# Reading an antibody interface on a PB1 domain-containing protein

The target is a PB1 domain-containing protein from Opisthorchiidae: MPVVKIHLKLPEPKKPEVCRWTPNKPLNDLTIKDIHNRCEKMDDGTYDNYSIRWNDGTDMCLITNNDQLREAIRLQRAKIKDTEEEFSFYVEAHPPVKSAGGRPAARPR

The starting binder is an antibody Fv, made of heavy and light variable domains: VH: QVQLQQSDAELVKPGASVKISCKASGYTFTRYVMHWVKQKPEQGLEWIGYIYPGNGATKYNEKFKGKATLTADKSSSTAYMQLNSLTSEDSAVYFCKMNGKHYWGQGTTLTVSS VL: DIVMTQSQKFMSTSLGNRVSVTCKASQNLDIVIAWFQQKPGQSPKTLIYSDSNRASGVPDRFTGSGSGTDFTLTINNVQSEDLAEYFCQQKSFGKLTFGGGTKLEIK

Here is the predicted structure of the unmutated complex.
């Protein structure tokens, strides 16, 4: 099973964390929920709101569903084949937001 | 050292409301979610919901929406759970529980009796 | 949502034996598992968090293991003070779900 690197940005004043993770399933079977659960293990369990991105070489591309995740894995696999590079996801944790209106809370500076 | 100190046992009549407190110490209260959990005798544990004291955000188990209201007072590092329209089905031990490292309060026994 | 099932409600054993308390998830996700011990009349006590990490002060005879949908708390060299109920917990999207519990009796 390939190693996946998770780059987790936490709300200030906590510092960003990076971990190396070998999933217990094929990468093609990974889901958004798997990544969220891994991030909760990296953090002290505070957050239930995560934004997931991957770097396609030019842009930090958002992953919001399992189809986008599968595409990110497919494209990364092709780029890192026969290299020492690892699959990477860039995740930002957000404080819980109030549920009252469907608008995200304003981002802290 | 993390400590969650809950308020004393309550004996109340059906139809009343009760407010159970959970005073936190030994950590930064506003940075961790506080969960509330119900345990009836001879039954398992049920998640009620959580509050994030940093901004007051809450999430509830659908079963407890309308029954439970979660609040927090940052200045006293105290989380509160109010239970409304009490019936005998609300008789249970209620725990507060912080999400980091899974510390538990000692429990508050609620008895709803005619 | 994920349902956590502990199929064994009661288990009996003898001092010094090894027992395995099992917990099954309804979905194969990388869920965060914790294990708690609750003695009669007490609040739960954390044994294992984040799948396999022992909480401070927990003897090394308690181990957490498992992957996919099948998770196990193993108690080696069972002691008389291990008379308790054991339950698993998962967390996903901030929601907690508990297994139904397994009561361990010691003959």
């Amino acid at each position: 099973m390939p190693v996946v690197k998770i780059h987790l940005k936490l709300p200030e004043p906590k510092k960003p964390e990076v971990c190396r993770w070998t999933p217990n399933k094929p990468l093609n079977d990974l889901t958004i929920k798997d990544i969220h659960n891994r991030c909760e293990k990296m953090d002290d369990g505070t957050y239930d709101n995560y934004s997931i991105r991957w770097n396609d070489g030019t842009d930090m591309c958002l992953i919001t569903n399992n189809d986008q995740l599968r595409e990110a894995i497919r494209l990364q696999r092709a780029k890192i084949k026969d290299t020492e590079e690892e699959f990477s996801f860039y995740v930002e944790a957000h404080p819980p937001v109030k549920s009252a209106g469907g608008r995200p809370a304003a981002r802290p500076r | 050292q993390v400590q969650l100190q809950q308020s004393d046992a309550e004996l109340v009549k059906p139809g009343a409301s009760v407010k159970i407190s959970c005073k936190a110490s030994g950590y930064t209260f506003t940075r961790y979610v506080m969960h509330w959990v119900k345990q009836k005798p001879e039954q398992g544990l049920e998640w009620i919901g959580y509050i994030y004291p940093g901004n007051g955000a809450t999430k509830y188990n659908e079963k407890f929406k309308g029954k439970a209201t979660l609040t927090a007072d940052k200045s006293s590092s105290t989380a509160y759970m109010q239970l409304n329209s009490l019936t005998s089905e609300d008789s249970a031990v209620y725990f507060c529980k912080m999400n980091g490292k899974h510390y538990w309060g000692q429990g508050t026994t609620l008895t709803v009796s005619s | 949502d994920i349902v956590m099932t502990q199929s064994q409600k009661f288990m009996s054993t003898s001092l010094g034996n090894r027992v395995s308390v099992t917990c099954k998830a309804s979905q194969n996700l990388d869920i965060v598992i914790a294990w708690f011990q609750q003695k009669p009349g007490q609040s739960p006590k954390t044994l294992i968090y984040s799948d396999s990490n022992r909480a401070s002060g927990v003897p090394d005879r308690f181990t957490g293991s498992g992957s996919g949908t099948d998770f196990t708390l193993t108690i080696n060299n069972v002691q008389s003070e291990d008379l308790a109920e054991y339950f698993c917990q998962q967390k996903s999207f901030g929601k907690l779900t508990f297994g139904g519990g397994t009561k361990l009796e010691i003959k």

The site centres on a target helix carrying Lys33, Asp34, His36, Asn37, Arg38, Glu40 and Lys41. Beside it lie a loop running from Asp44 to Asp48 and a stretch from Pro95 to Lys98. The light chain faces the helix, the heavy chain covers the prolines, and both reach the loop.

Binder residues are labelled heavy or light and numbered sequentially along each chain, without an antibody numbering scheme. Each mutant is built on, and compared with, the parent sequence, meaning the best design so far. All structures and effects on binding described here are computed predictions, not laboratory measurements.

## The light-chain loops along the target helix

The first swap is light Leu29Tyr, in CDR-L1, where the leucine rests against target Lys33. My guess from the prediction is that it leaves binding about unchanged. The tyrosine keeps that contact, and hydrogen bonds shift elsewhere: light Ser92 gains one to target Lys33, while target Asp48 trades heavy Tyr50 for the backbone of light Gly94. Extra bulk seems to offer no net benefit, and the leucine stays.

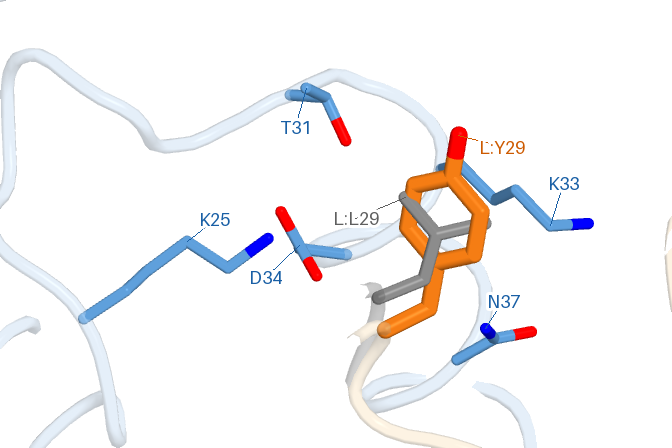
Light Leu29Tyr near target Lys33, Asp34 and Asn37, with the old side chain in gray, the new one in orange and target residues in blue. Dashes in these pictures mark polar contacts in a single prediction; the text goes by what most predictions agree on, which may be fewer bonds.

Light Gly94Tyr replaces a CDR-L3 glycine that only grazes target Glu40 and Asp48. The bottom line is far poorer predicted binding. The mutant cannot be placed reliably on the target, so there are no new contacts to read. Glycine fits tight spaces and allows unusual backbone angles, and either property could matter here. The swap is dropped.

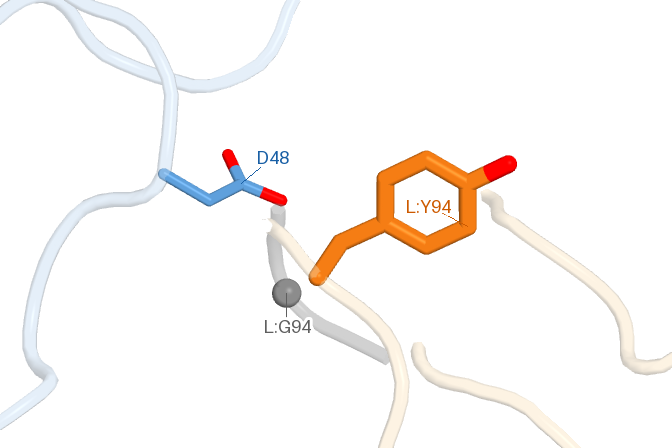
Light Gly94Tyr beside target Asp48.

Light Val32Ile adds a carbon to a side chain lying against target Asn37, Glu40 and Lys41. If this swap is made, binding is expected to be comparable. Isoleucine still meets Glu40 and Lys41 but no longer Asn37, which suggests that there is no pocket for the extra carbon to fill. The parent sequence stands.

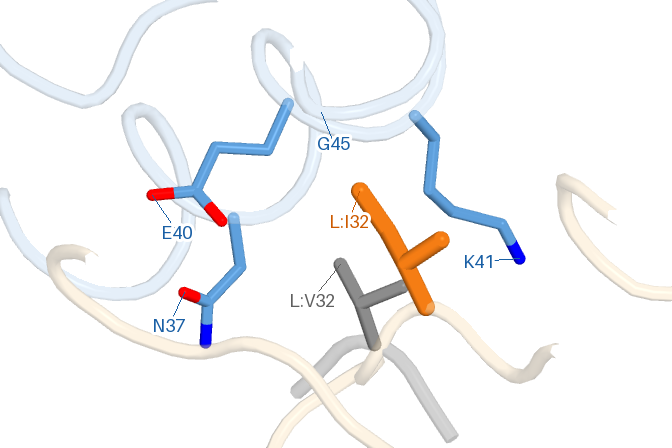
Light Val32Ile with target Asn37, Glu40 and Lys41.

The next mutant pairs heavy Ala57Pro with light Leu29Phe. The alanine sits against target Pro96, Val97 and Lys98, and the leucine against target Lys33. Against the parent sequence, the pair loses on predicted binding and is set aside. No dependable bound arrangement emerges. Since the similar tyrosine is tolerated at light 29, suspicion falls on the proline, which may distort the CDR-H2 backbone, but neither swap is tested alone.

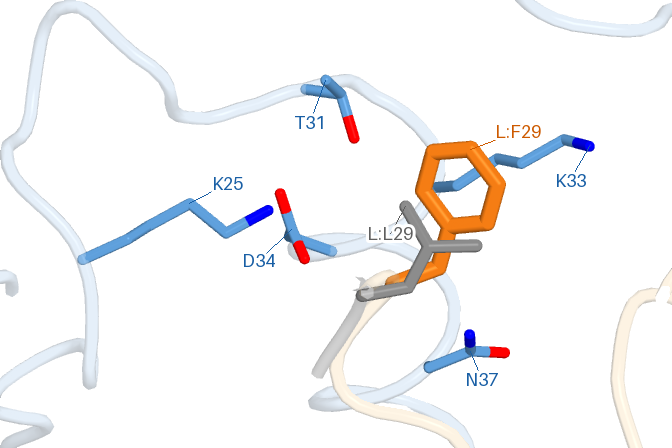
Light Leu29Phe near target Lys25, Lys33 and Asp34.

Light Lys91Gln removes a positive charge from CDR-L3. The lysine lies against target Glu40 and Gly45, forming a salt bridge with the former and a hydrogen bond to the backbone of the latter. In terms of modelled binding, this mutant is superior, and it becomes the parent sequence. Glutamine keeps the Gly45 bond and both touches and hydrogen-bonds to Glu40, which also gains a bond from the backbone of light Gly94. A shorter, neutral side chain may let the loop settle around the glutamate, making up for the lost salt bridge.

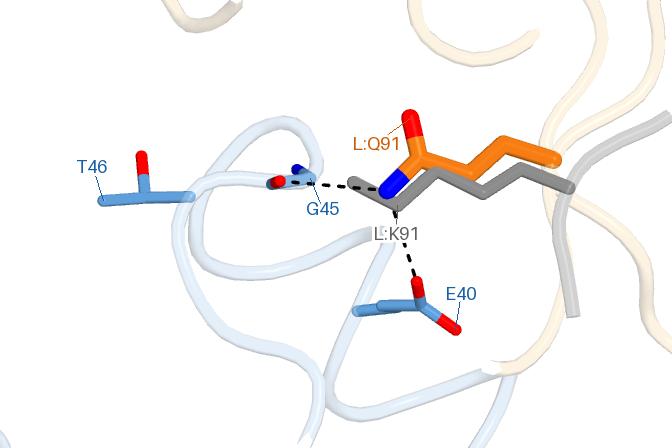
Light Lys91Gln with target Glu40, Gly45 and Thr46.

## The target's prolines and the helix face

Heavy Arg31Ile and light Ile31Tyr come together. The arginine leans on target Pro13, while the light-chain isoleucine bonds to target Lys41 through its backbone. My reading of the prediction is that the pair greatly weakens binding, so neither swap is kept. The complex is too uncertain to interpret. A large ring might disturb CDR-L1, or the arginine might be missed, and this mutant cannot separate the two.

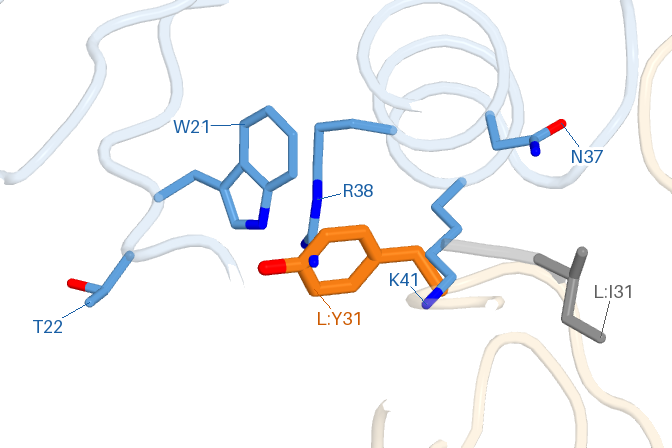
Light Ile31Tyr, laid onto the earlier design's pose, near target Trp21, Arg38 and Lys41.

Light Phe93Tyr adds a hydroxyl to a ring that rests on target Lys33 and His36, at a position whose backbone bonds to target Glu40. The upshot is that predicted binding is essentially unaffected. Tyrosine makes the same contacts, so the ring appears to do the work, with little help from the hydroxyl. The parent sequence is unchanged.

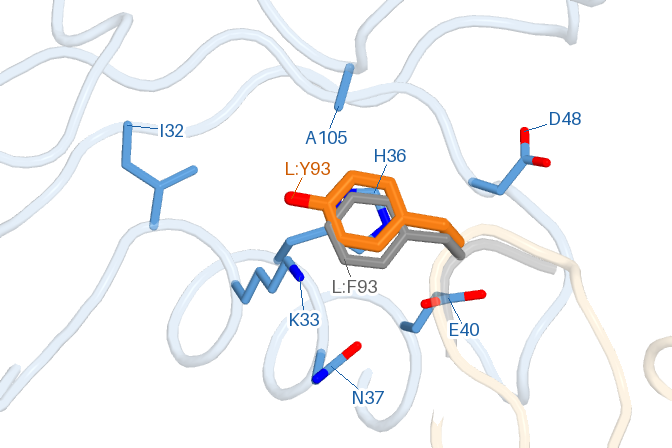
Light Phe93Tyr with target Lys33, His36 and Glu40.

Light Ile31Trp with light Phe93Thr enlarges the residue whose backbone holds target Lys41 and removes the ring from target Lys33 and His36. If both swaps are made, binding is expected to be much poorer, and they are discarded. Both positions keep their backbone hydrogen bonds, but threonine no longer covers Lys33 or His36, and light Gln91 loses its hold on target Glu40. The missing ring is a plausible cause, although the tryptophan may share the blame: both mutants with an aromatic at light 31 fare badly.

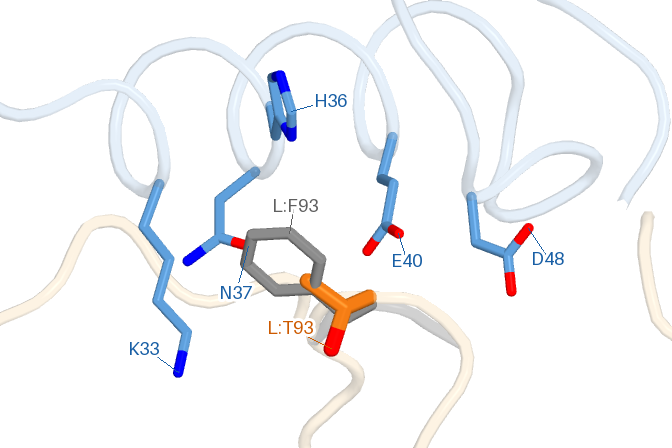
Light Phe93Thr with target Lys33, His36 and Glu40.

Heavy Tyr52Arg changes a CDR-H2 residue that lies across target Pro95 and Pro96. Against the parent sequence, it is predicted to lose heavily on binding. No trustworthy placement is found for this mutant. Aromatic rings stack well against proline, and a flexible, charged arginine is probably a poor substitute for that flat surface. The tyrosine stays.

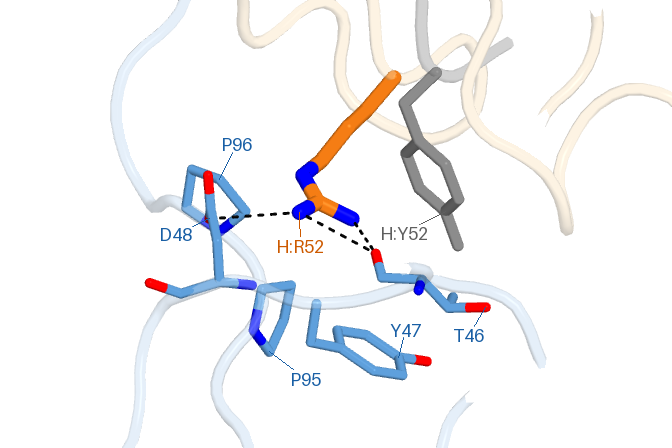
Heavy Tyr52Arg near target Asp48, Pro95 and Pro96.

## CDR-L1 between target Lys33 and Lys41

Light Leu29Asn is combined with light Phe93Tyr. Both old residues touch target Lys33, and the phenylalanine also contacts His36 and, through its backbone, Glu40. For computed binding, the pair is superior to the parent sequence, and both swaps are carried forward. Asparagine still touches Lys33, adds a hydrogen bond to target Asp34 and bonds through its backbone to target Asn37. Light Gln27 also picks up a bond to Lys33, while the tyrosine repeats the phenylalanine's contacts. Because Phe93Tyr alone ties on the same parent sequence, the asparagine probably supplies the gain, its small amide finding polar partners that leucine cannot use.

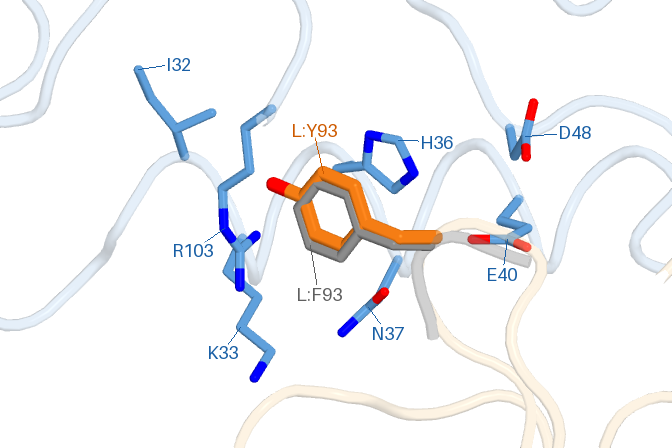
Light Phe93Tyr among target Lys33, His36, Asn37 and Glu40.

Light Val32Ala trims a side chain that now presses on target Glu40 and Lys41. My expectation from the modelling is that it strengthens binding, and it joins the parent sequence. Alanine touches only Lys41, so the contacts alone do not explain the gain. Perhaps valine and isoleucine, both branched close to the backbone, crowd the helix similarly, and alanine gives it room.

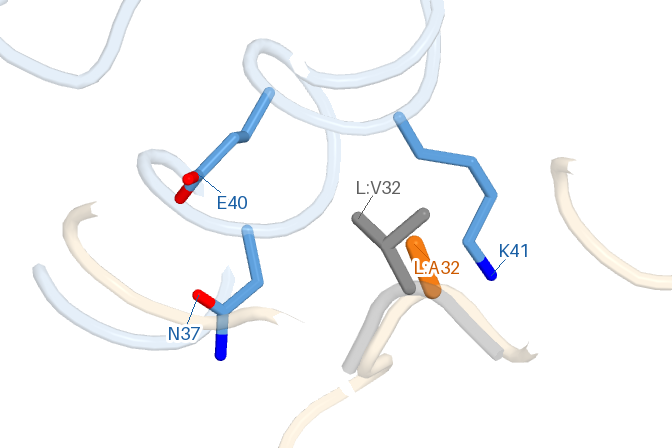
Light Val32Ala with target Asn37, Glu40 and Lys41.

Light Ile31Leu moves a branch point in the residue whose backbone bonds to target Lys41. The bottom line is no real change in predicted binding. The bond survives, as seems reasonable when the contact uses the main chain and the side chain keeps its size. The isoleucine is retained.

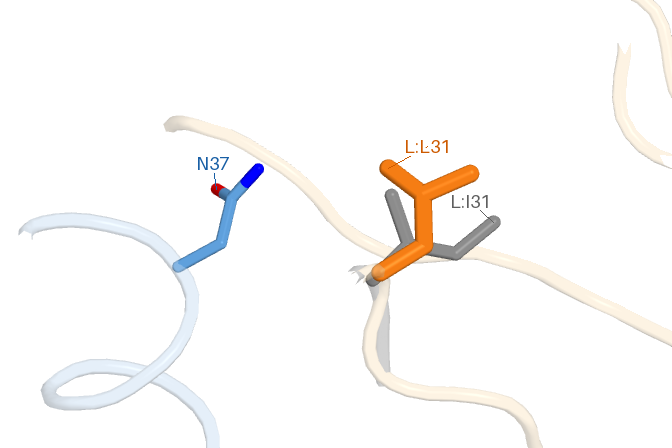
Light Ile31Leu beside target Asn37.

## The end of the helix and the adjoining loop

Heavy Tyr52Phe arrives with light Asp51Gly. The tyrosine covers target Pro95 and Pro96, and the aspartate, in CDR-L2, sits against target Lys41 in a salt bridge. With both swaps made, binding is predicted to be poorer, and neither is adopted. Phenylalanine still covers the prolines, whereas glycine makes no lasting contact with the target. The lost salt bridge is the likelier cause, though a role for the tyrosine hydroxyl cannot be excluded.

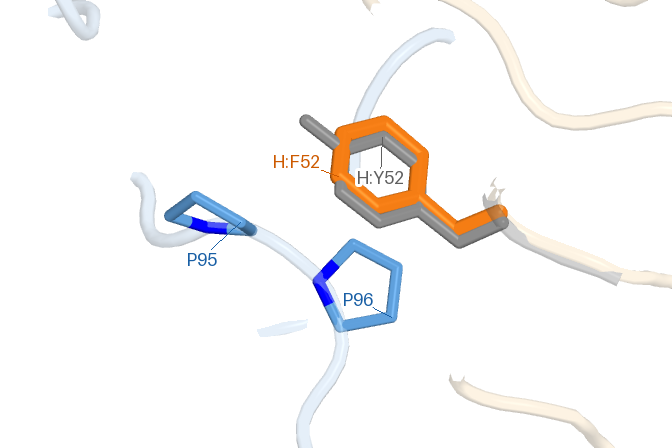
Heavy Tyr52Phe with target Pro95 and Pro96.

Heavy Asn99Gly removes a CDR-H3 side chain that hydrogen-bonds to the backbone of target Gly45. Set against the parent sequence, it ties on modelled binding. Glycine has no stable contact with the target, so that bond appears to be worth little, perhaps because water can replace it. The asparagine remains.

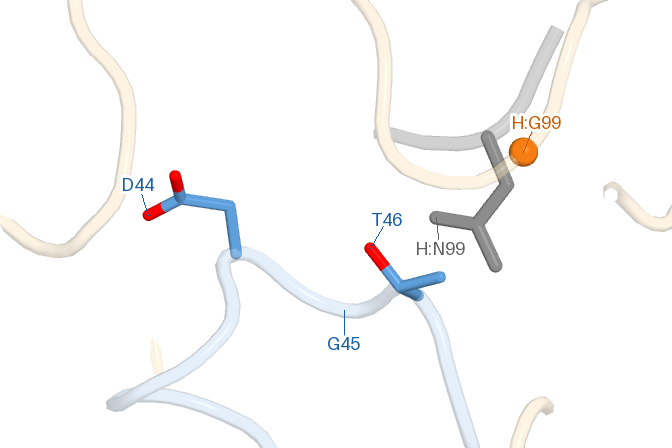
Heavy Asn99Gly near target Asp44, Gly45 and Thr46.

Heavy Asn99Gly and light Ile31Leu are then combined, changing the residues that bond to target Gly45 and Lys41, respectively. In terms of predicted binding, this mutant is on par with the parent sequence, which stays in place. Again the Gly45 bond goes and the Lys41 bond holds. The swaps seem to act independently.

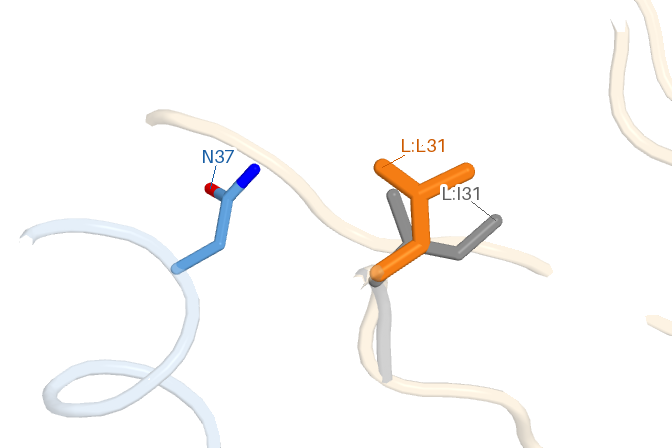
Light Ile31Leu in the double mutant, with target Asn37.

Light Tyr49Phe and light Ser50Asp alter neighbours that both meet target Asp44, the framework tyrosine by resting on it and the serine through a hydrogen bond. My guess, following the prediction, is that the pair weakens binding, and it is dropped. Phenylalanine loses steady contact, and the new aspartate puts a negative charge next to Asp44. Heavy Tyr32 also comes away from target Thr46, while target Lys41 loses its bond to light Ile31 and its close packing with light Asp51. Charge repulsion could explain this wider loosening, but the swaps are not tested separately.

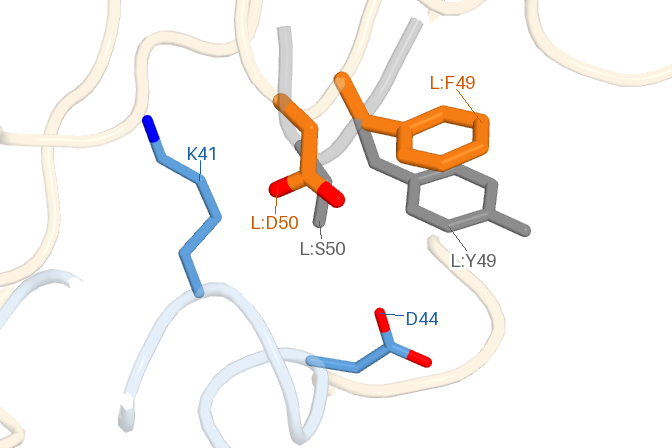
Light Ser50Asp and light Tyr49Phe with target Lys41 and Asp44.

## The light-chain rim

Light Lys95Ile replaces a CDR-L3 residue that has no persistent contact with the target. In short, computed binding is about the same. Isoleucine finds no partner either, so this position probably contributes little to the interface. The lysine is kept.

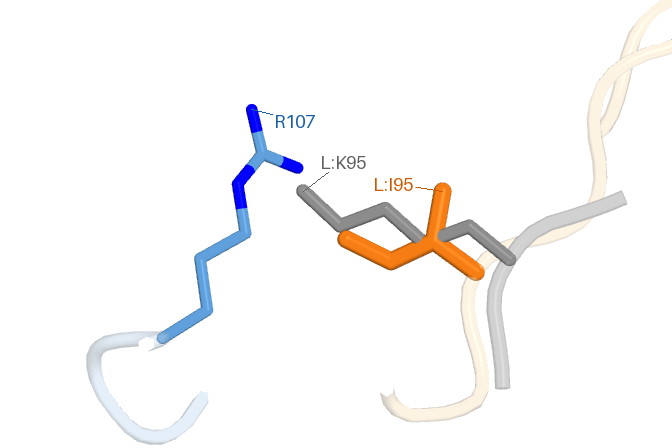
Light Lys95Ile with target Arg107.

Light Asn28Phe changes a residue that hydrogen-bonds to target Asn24 and, through its backbone, to target Lys25. If this swap is made, binding is expected to be poorer. The ring rests on Asn24, but both bonds disappear. Elsewhere, light Asp30 gains a bond to target Trp21, and light Asp51 loses its packing against target Lys41. Nonpolar contact apparently fails to repay the lost polar bonds, and the asparagine stays.

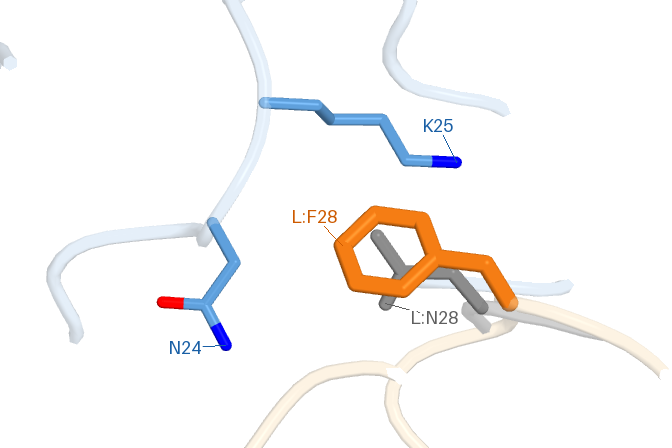
Light Asn28Phe with target Asn24 and Lys25.

## The whole interface

The best design overall carries light Leu29Asn, Val32Ala, Lys91Gln and Phe93Tyr, with the heavy chain unchanged. It is predicted to bind far better than the starting binder, and its interface is modelled with confidence.

Its sequence is: VH: QVQLQQSDAELVKPGASVKISCKASGYTFTRYVMHWVKQKPEQGLEWIGYIYPGNGATKYNEKFKGKATLTADKSSSTAYMQLNSLTSEDSAVYFCKMNGKHYWGQGTTLTVSS VL: DIVMTQSQKFMSTSLGNRVSVTCKASQNNDIAIAWFQQKPGQSPKTLIYSDSNRASGVPDRFTGSGSGTDFTLTINNVQSEDLAEYFCQQQSYGKLTFGGGTKLEIK

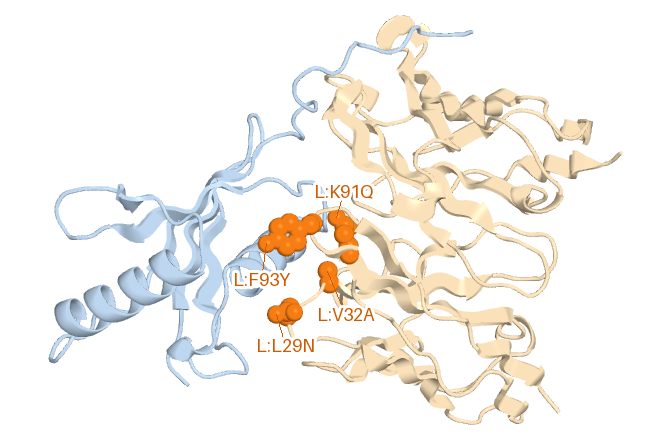
The final complex, with the target in pale blue, the binder in pale orange and the side chains that differ from the start as orange spheres.

Along the target helix, the predictions favor compact, mostly polar side chains: asparagine at light 29 for target Asp34 and Asn37, glutamine at light 91 for Glu40, and alanine at light 32 against Lys41. Acidic residues face the helix's basic end. Light Asp51 appears worth keeping for target Lys41, and light Asp30 bridges to Arg38 and Lys41, although it is never varied.

The predictions also favor aromatic rings at light 93, over target Lys33 and His36, and at heavy 52, over target Pro95 and Pro96. They support keeping glycine at light 94, asparagine at light 28 and the light Tyr49 and Ser50 pair at target Asp44. Heavy 99 and light 95 look more forgiving.

The swaps they disfavor most clearly are tyrosine at light 94, arginine at heavy 52 and phenylalanine at light 28. With less certainty, because the evidence comes from paired swaps, they also argue against a negative charge beside target Asp44, a large aromatic at light 31 and proline at heavy 57.